The starting design is a 66-residue minibinder set against a peptidase S24/S26A/S26B/S26C domain-containing protein from unclassified Candidatus Rokubacteria.

Target sequence: MIDLLRDVLAREGACWVREASPSMAPLVRPGDELCLTPVPPARLRAGALVGYRRADRLVVHRVLARRRAFVVTKGDALGDPDSPVAWEDVVGRVVALRTPAGRRVDLAAFPWPLLDRALAVLAVVGARFEPGGPAWKALRAPFHLVARLARGAR

Starting binder sequence: MERRRRYRDRRTGEVFLAVMRYDPDRRRYVRLIVPYSDGNQIILRDPRQIAEVLALLSDHGRFEEL

Predicted starting complex, target first:
């Protein structure tokens, strides 16, 4: 199944996937469609949303850091970073989001490169605090603000 | 009108389901969905992209319709 997605991306340059997981809330919610495009390792920056294969599953999470042999990723709504992701398991980068109501957000356009970086830094800092505690909740406020402006302000 | 076709990828042995919506007035597919077991779905809405992927699935050296 993931091999078909890779073939579609290679042939067509982009593919939409409907997301079932809440792991990237509040920005990405279950029922959203995400547009994936191929990405070479050199162009995958910290903060970008990446799709990767884990067993039979497609996971879409935020890049926290790049390493020579792997990437470090985390779901925005999760407490802990993911197990390391080998570059060969990376399927693509997310460049757009479409809500069930039809609103489209261009995640590759300004100011998203800056917002992505800021959210990644906050995710790294936030991982040091207990989920649900006051510091953790305060670090979540920018995630909620960004999501509201992207999804609800338009 | 919804059609369901099952394929085997001969390269990997994986079996998957393609769910297609056909518009008989336009005589073409207007939606192609490939659901994953985890609830995620590949979704194609562009008729040109759907046609290209259906052509890919018609490569009997690569894909076997079950």
């Amino acid at each position: 199944m993931i091999d078909l997605l890779r073939d579609v991306l290679a042939r067509e340059g982009a593919c939409w996937v409907r997301e079932a997981s809440p792991s990237m809330a509040p920005l990405v919610r279950p029922g959203d469609e995400l547009c994936l495009t191929p990405v070479p390792p050199a162009r995958l920056r910290a903060g970008a949303l990446v799709g990767y294969r884990r067993a039979d599953r497609l996971v879409v999470h935020r890049v926290l850091a790049r390493r020579r042999a792997f990437v470090v990723t985390k779901g925005d709504a999760l407490g802990d970073p993911d197990s390391p992701v080998a570059w060969e398991d990376v399927v693509g980068r997310v460049v757009a989001l479409r809500t069930p109501a039809g609103r489209r957000v261009d995640l590759a356009a300004f100011p998203w490169p800056l917002l992505d970086r800021a959210l990644a830094v906050l995710a790294v800092v936030g991982a040091r605090f207990e989920p649900g505690g006051p510091a953790w909740k305060a670090l979540r406020a920018p995630f909620h603000l960004v999501a509201r402006l992207a999804r609800g302000a338009r | 009108m919804e059609r369901r076709r099952r394929y085997r990828d001969r390269r990997t042995g994986e079996v998957f389901l393609a769910v297609m919506r056909y518009d008989p007035d336009r005589r073409r597919y207007v939606r192609l969905i490939v659901p994953y077991s985890d609830g995620n779905q590949i979704i194609l809405r562009d008729p040109r992209q759907i046609a290209e992927v259906l052509a890919l699935l018609s490569d009997h050296g690569r894909f076997e319709e079950l």

All structures and binding effects here are computed, not measured.

The binder's fourth strand pairs with a target strand, Q41 and I43 making backbone hydrogen bonds to target R18 and W16. Binder F16, V34 and I42 gather around L4 on a target helix, while the binder's own helix lies against target V8, R11 and E12. Binder D38 and N40 hydrogen-bond to the backbone of target L58. This design is the first running best.

## Mutant 1: D38E+R45L

Binder D38 rests on target R57 and bonds to the L58 backbone. Binder R45, also in a loop, forms a salt bridge with target E33, close to R18 and R98. Following D38E+R45L, the complex shows greatly impaired predicted binding. The binder cannot be placed reliably, so there are no new contacts to explain the loss.

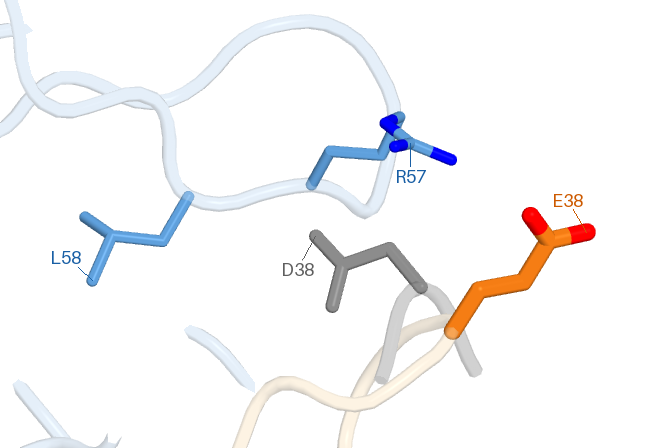
D38E beside target R57 and L58, with the old side chain gray, the new one orange and target residues blue. In every panel, a dashed line is a polar contact in that particular model; the description keeps to bonds found in a majority of the models.

## Mutant 2: L44F+E52R+L56Y

Binder L44, on the fourth strand, grazes target C15; helix residues E52 and L56 meet target E12 and R11, respectively. The predicted result is a large gain in binding, and this becomes the running best.

R52 replaces a like-charge pairing with a salt bridge to target E12, which binder R48 gives up. Y56 lies against target D7 and R11 and hydrogen-bonds to D7, while F44 contacts target V8 and C15. Better charge matching and the added bond plausibly help, though no substitution is tested alone.

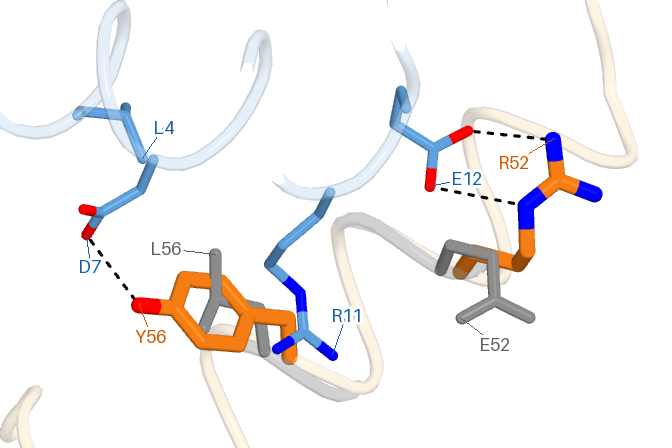
L56Y and E52R with target L4, D7, R11 and E12.

## Mutant 3: Y36R+Y56V

Binder Y36, on the third strand, touches target M1, I2 and L58, while Y56 spans target D7 and R11. Y36R+Y56V is predicted to weaken binding greatly. R36 keeps target M1 and bonds to the D56 backbone, but V56 only brushes target R11. Removing two aromatic rings probably costs more packing than one new bond repays.

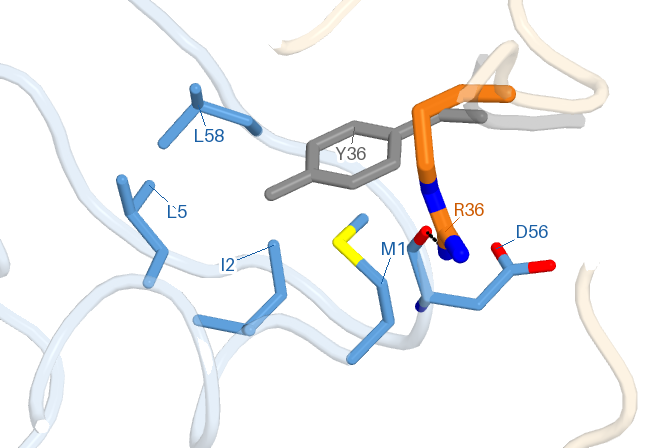
Y36R with target M1, I2, D56 and L58.

## Mutant 4: R11S+F16E+R45Y

Binder loop residue R11 has no steady partner in the running best, second-strand F16 covers target L4, and R45 pairs with target E33. When these substitutions enter the running best, modelled binding declines sharply.

S11 skims target D3, E16 contacts target M1 instead of L4, and Y45 hydrogen-bonds to target E33. Putting a carboxylate in the greasy cluster around L4 is one likely cost.

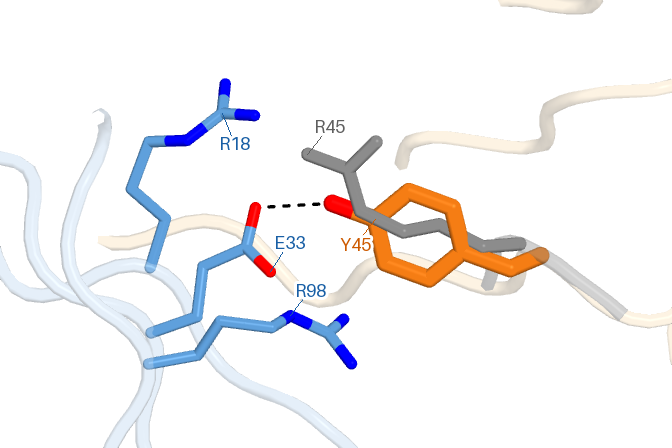
R45Y with target R18, E33 and R98.

## Mutant 5: I43V+F44L

Binder I43 pairs with the target W16 backbone and leans on R18 and E33; its neighbour F44 contacts target V8 and C15. The binder bearing I43V+F44L is predicted to engage the target more tightly than the running best does, and replaces it.

V43 keeps the same contacts, and the restored L44 only grazes target C15 and W16. Binder I42 now reaches target C15 and V53 reaches target V8, although Y36 loses some packing. Smaller side chains may let their neighbours settle closer.

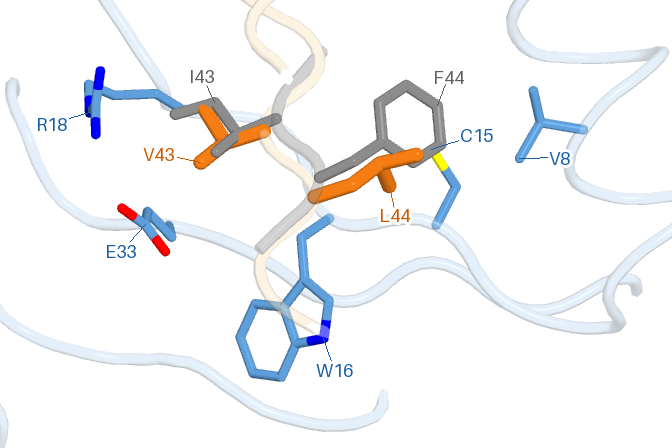
I43V and F44L with target V8, C15, W16, R18 and E33.

## Mutant 6: L44F+R45S

Binder L44 lightly touches target C15 and W16, and R45 bridges to target E33. Following L44F+R45S, the complex shows impaired binding in the prediction. F44 regains target V8 and C15, but binder I42 loses C15, and S45 merely skims target R98. The ring may displace useful packing, and serine does not replace the salt bridge.

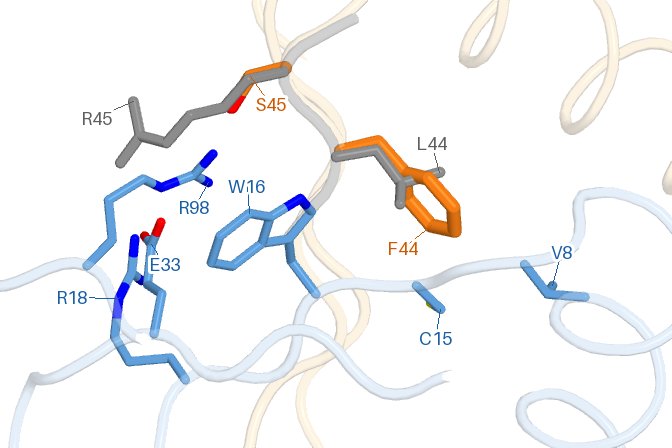
R45S and L44F with target V8, C15, E33 and R98.

## Mutant 7: D46V+F63Y

Binder loop residue D46 makes no lasting target contact, and F63, on the fifth strand, brushes target L4 and D7. The computed verdict on binding is a large loss. Y63 gains packing on target L4 and a hydrogen bond to D7, while V46 stays unengaged, so the contacts do not explain the result. Aspartate might support the binder's turn into its helix.

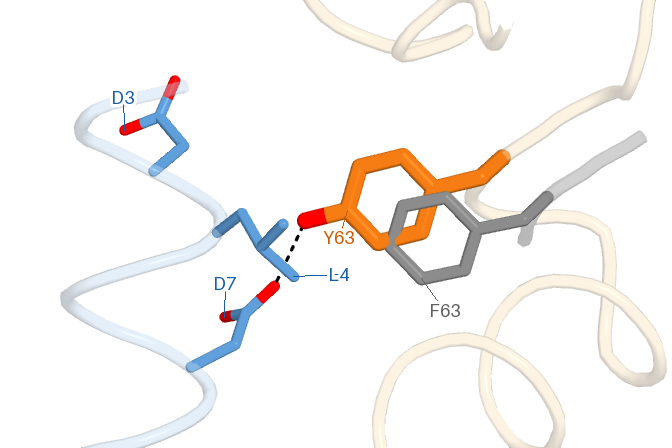
F63Y with target D3, L4 and D7.

## Mutant 8: V43I+R45S

Binder V43 bonds to the target W16 backbone and touches R18 and E33, the salt-bridge partner of binder R45. V43I+R45S greatly weakens predicted binding. I43 preserves strand pairing, but neither it nor S45 contacts target E33, and binder I42 loses target C15. The extra methyl group may disturb how the strand sits, though its effect cannot be separated from the serine's.

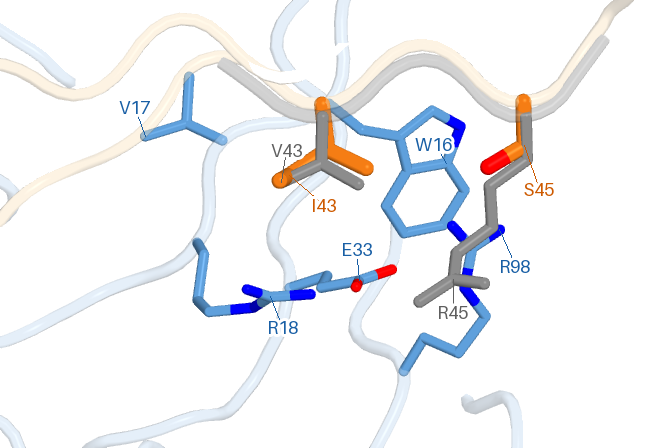
V43I and R45S with target W16, R18, E33 and R98.

## Mutant 9: R26E+I42F+F63Y

Binder R26 sits in a loop without a regular target partner, I42 nestles against target L4, L5 and C15, and F63 grazes target L4 and D7. When all three substitutions are introduced, computed binding declines steeply.

E26 remains unengaged, F42 trades target L4 for V8, and Y63 again bonds to target D7. Binder V43 loses target E33, suggesting that the bulkier residue beside it shifts the strand.

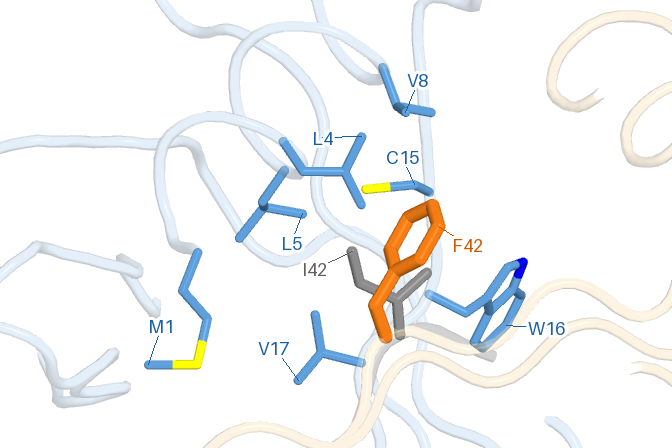
I42F with target L4, L5, V8 and C15.

## Mutant 10: I42F+V43I

On the paired strand, binder I42 faces target L4, L5 and C15, while V43 faces target R18 and E33. The binder bearing I42F+V43I is expected to engage the target far less tightly than the running best does. Both positions keep their partners, and F42 adds target V8, so the contacts alone offer no explanation. This strand may simply accommodate extra bulk poorly.

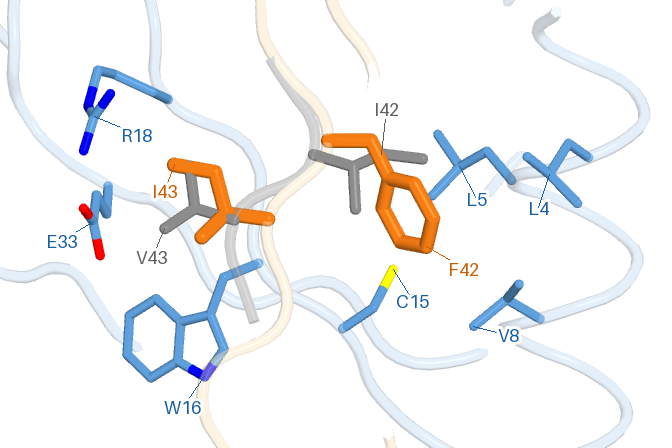
I42F and V43I with target L4, L5, V8, C15, R18 and E33.

## Mutant 11: M20E+N40E+Y56F

Binder M20, on the second strand, has no stable target contact. N40 touches target M1 and bonds to the A20 and L58 backbones, and Y56 bonds to target D7. Following these substitutions, the modelled complex shows severely impaired binding.

E20 finds no partner. E40 bridges to target R57 but lies near acidic E19, and the backbone bonds from binder positions 38 and 40 disappear. F56 keeps its packing but lacks the hydroxyl for target D7. Losing hydrogen-bond donors at both 40 and 56 is a likely cause.

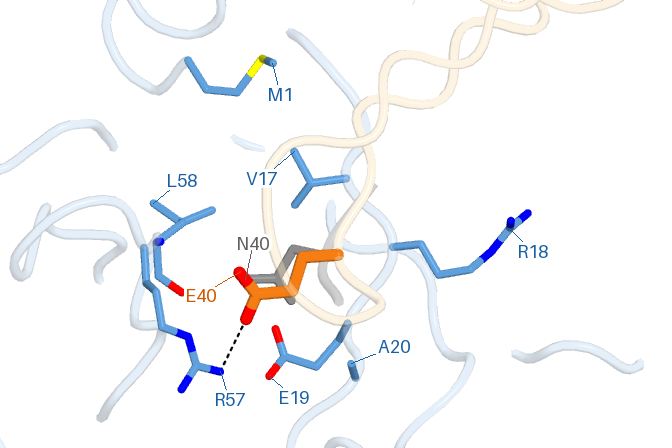
N40E with target E19, A20, R57 and L58.

## Mutant 12: N40V+I42N+Q49H

Binder N40 bonds to target A20 and L58, and I42 meets target L4, L5 and C15. Helix residue Q49 rests on target E12 and bonds to the A14 backbone. The binding prediction for this mutant is a large loss. No dependable arrangement emerges. Plausibly the chemistry is mismatched, since valine's side chain cannot hydrogen-bond and asparagine brings polarity to a hydrophobic patch.

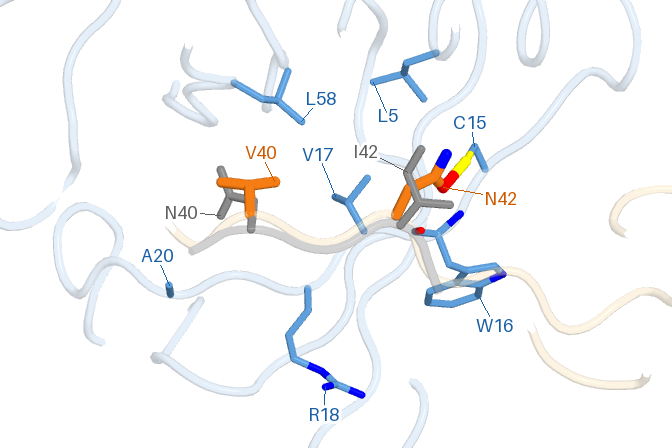
I42N and N40V with target L5, C15, A20 and L58.

## Mutant 13: L44F+Q49N

Binder L44 skims target C15 and W16, while Q49 reaches target E12 and the A14 backbone. L44F+Q49N greatly weakens modelled binding. The binder's position becomes uncertain, leaving no contacts to interpret. Because earlier designs dock with F44, suspicion falls on N49, whose amide has a shorter reach, or on the combination.

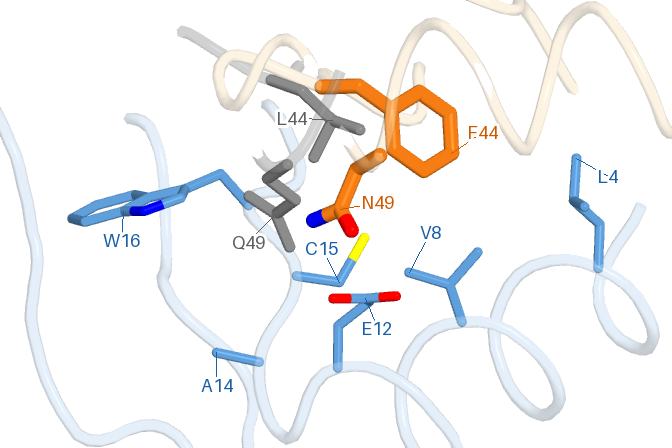
Q49N and L44F with target E12, A14, C15 and W16.

## Mutant 14: V34W+Y56Q

Binder V34, on the third strand, touches target L4, and Y56 covers target D7 and R11. When V34W+Y56Q is introduced into the running best, predicted binding falls sharply. W34 reaches target L4 and V8, but binder V53 loses V8, and Q56 only grazes target R11. As with Y56V, the ring and its D7 bond are gone, which probably matters; tryptophan may also crowd its neighbours.

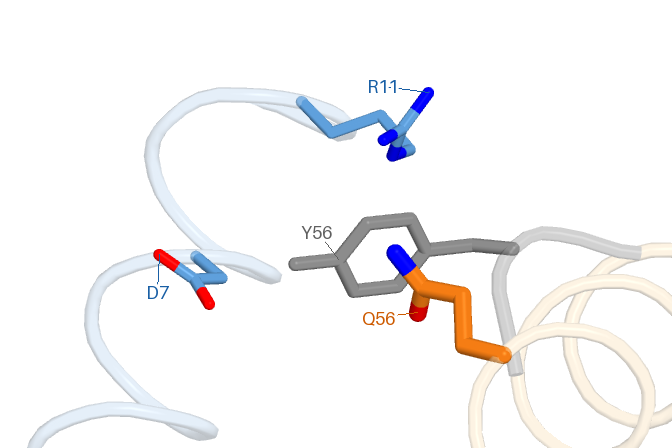
Y56Q with target D7 and R11.

## Mutant 15: D38F+L44F

Binder D38 contacts target R57 and the L58 backbone, and L44 brushes target C15 and W16. The binder bearing D38F+L44F is predicted to engage the target less tightly than the running best does.

F38 still rests on target R57, and F44 meets target V8 and C15. However, neither F38 nor binder N40 bonds to target L58, and binder I42 loses target L4. Added hydrophobic surface apparently does not make up for these contacts.

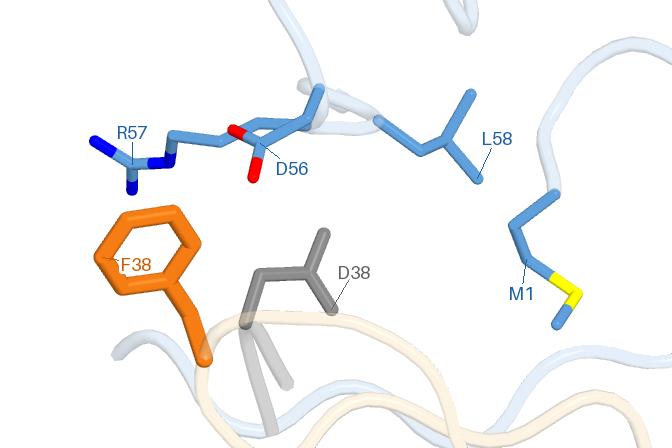
D38F with target M1, D56, R57 and L58.

## Mutant 16: R45T+F63Y

Binder R45 pairs with target E33 near the positive R18 and R98, and F63 lightly touches target L4 and D7. Following R45T+F63Y, the complex shows essentially unchanged predicted binding, and the running best stays.

T45 only skims target R98, while Y63 lies against target L4 and D7 and bonds to D7. Removing arginine sheds repulsion along with the salt bridge, so the effects may cancel. Y63 is tolerated here, which suggests that the losses in mutants 7 and 9 depend on its companion substitutions.

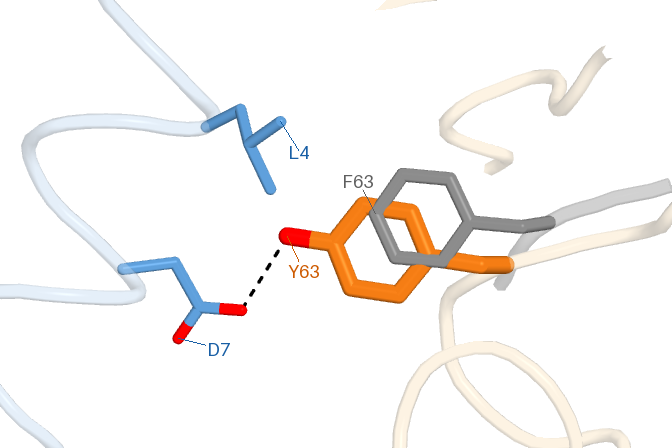
F63Y with target L4 and D7.

## What the target wants

The overall best is mutant 5, which carries I43V+E52R+L56Y relative to the start. Its interface is confidently modelled, and its predicted binding is far better than the starting design's.

Final binder sequence: MERRRRYRDRRTGEVFLAVMRYDPDRRRYVRLIVPYSDGNQIVLRDPRQIARVLAYLSDHGRFEEL

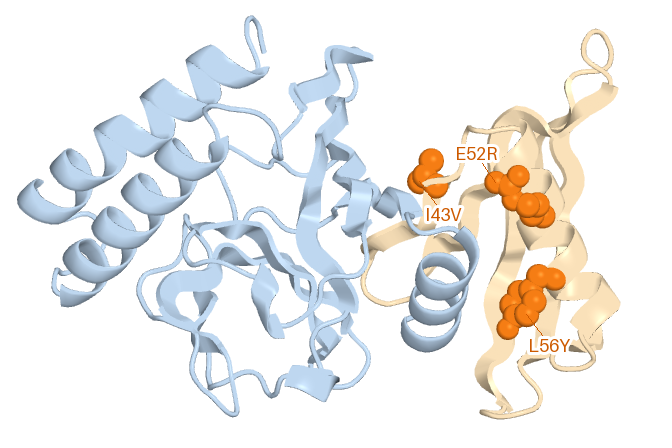
The whole final complex, with the target pale blue, the binder pale orange and side chains that differ from the start as orange spheres.

The predictions favor a binder strand paired with target W16 and R18 through positions 41 and 43, carrying modest aliphatic side chains: isoleucine at 42, valine at 43 and leucine at 44. Along the target helix, they favor a positive charge at binder 52 opposite target E12, and tyrosine at binder 56, which supplies both a ring against target R11 and a hydroxyl for D7. Hydrophobic binder F16, V34 and Y36 cover target L4 and M1, while polar binder D38, N40 and Q49 hold the target backbone.

The predictions disfavor mutants that enlarge positions 42 to 44, put charge at 16 or 36, replace Y56, or alter those polar anchors. Positions 45 and 63 allow at least one paired exchange. Because every mutant combines substitutions, these preferences remain inferences, but together they favor preserving strand fit and hydrogen bonds over simply adding contacts.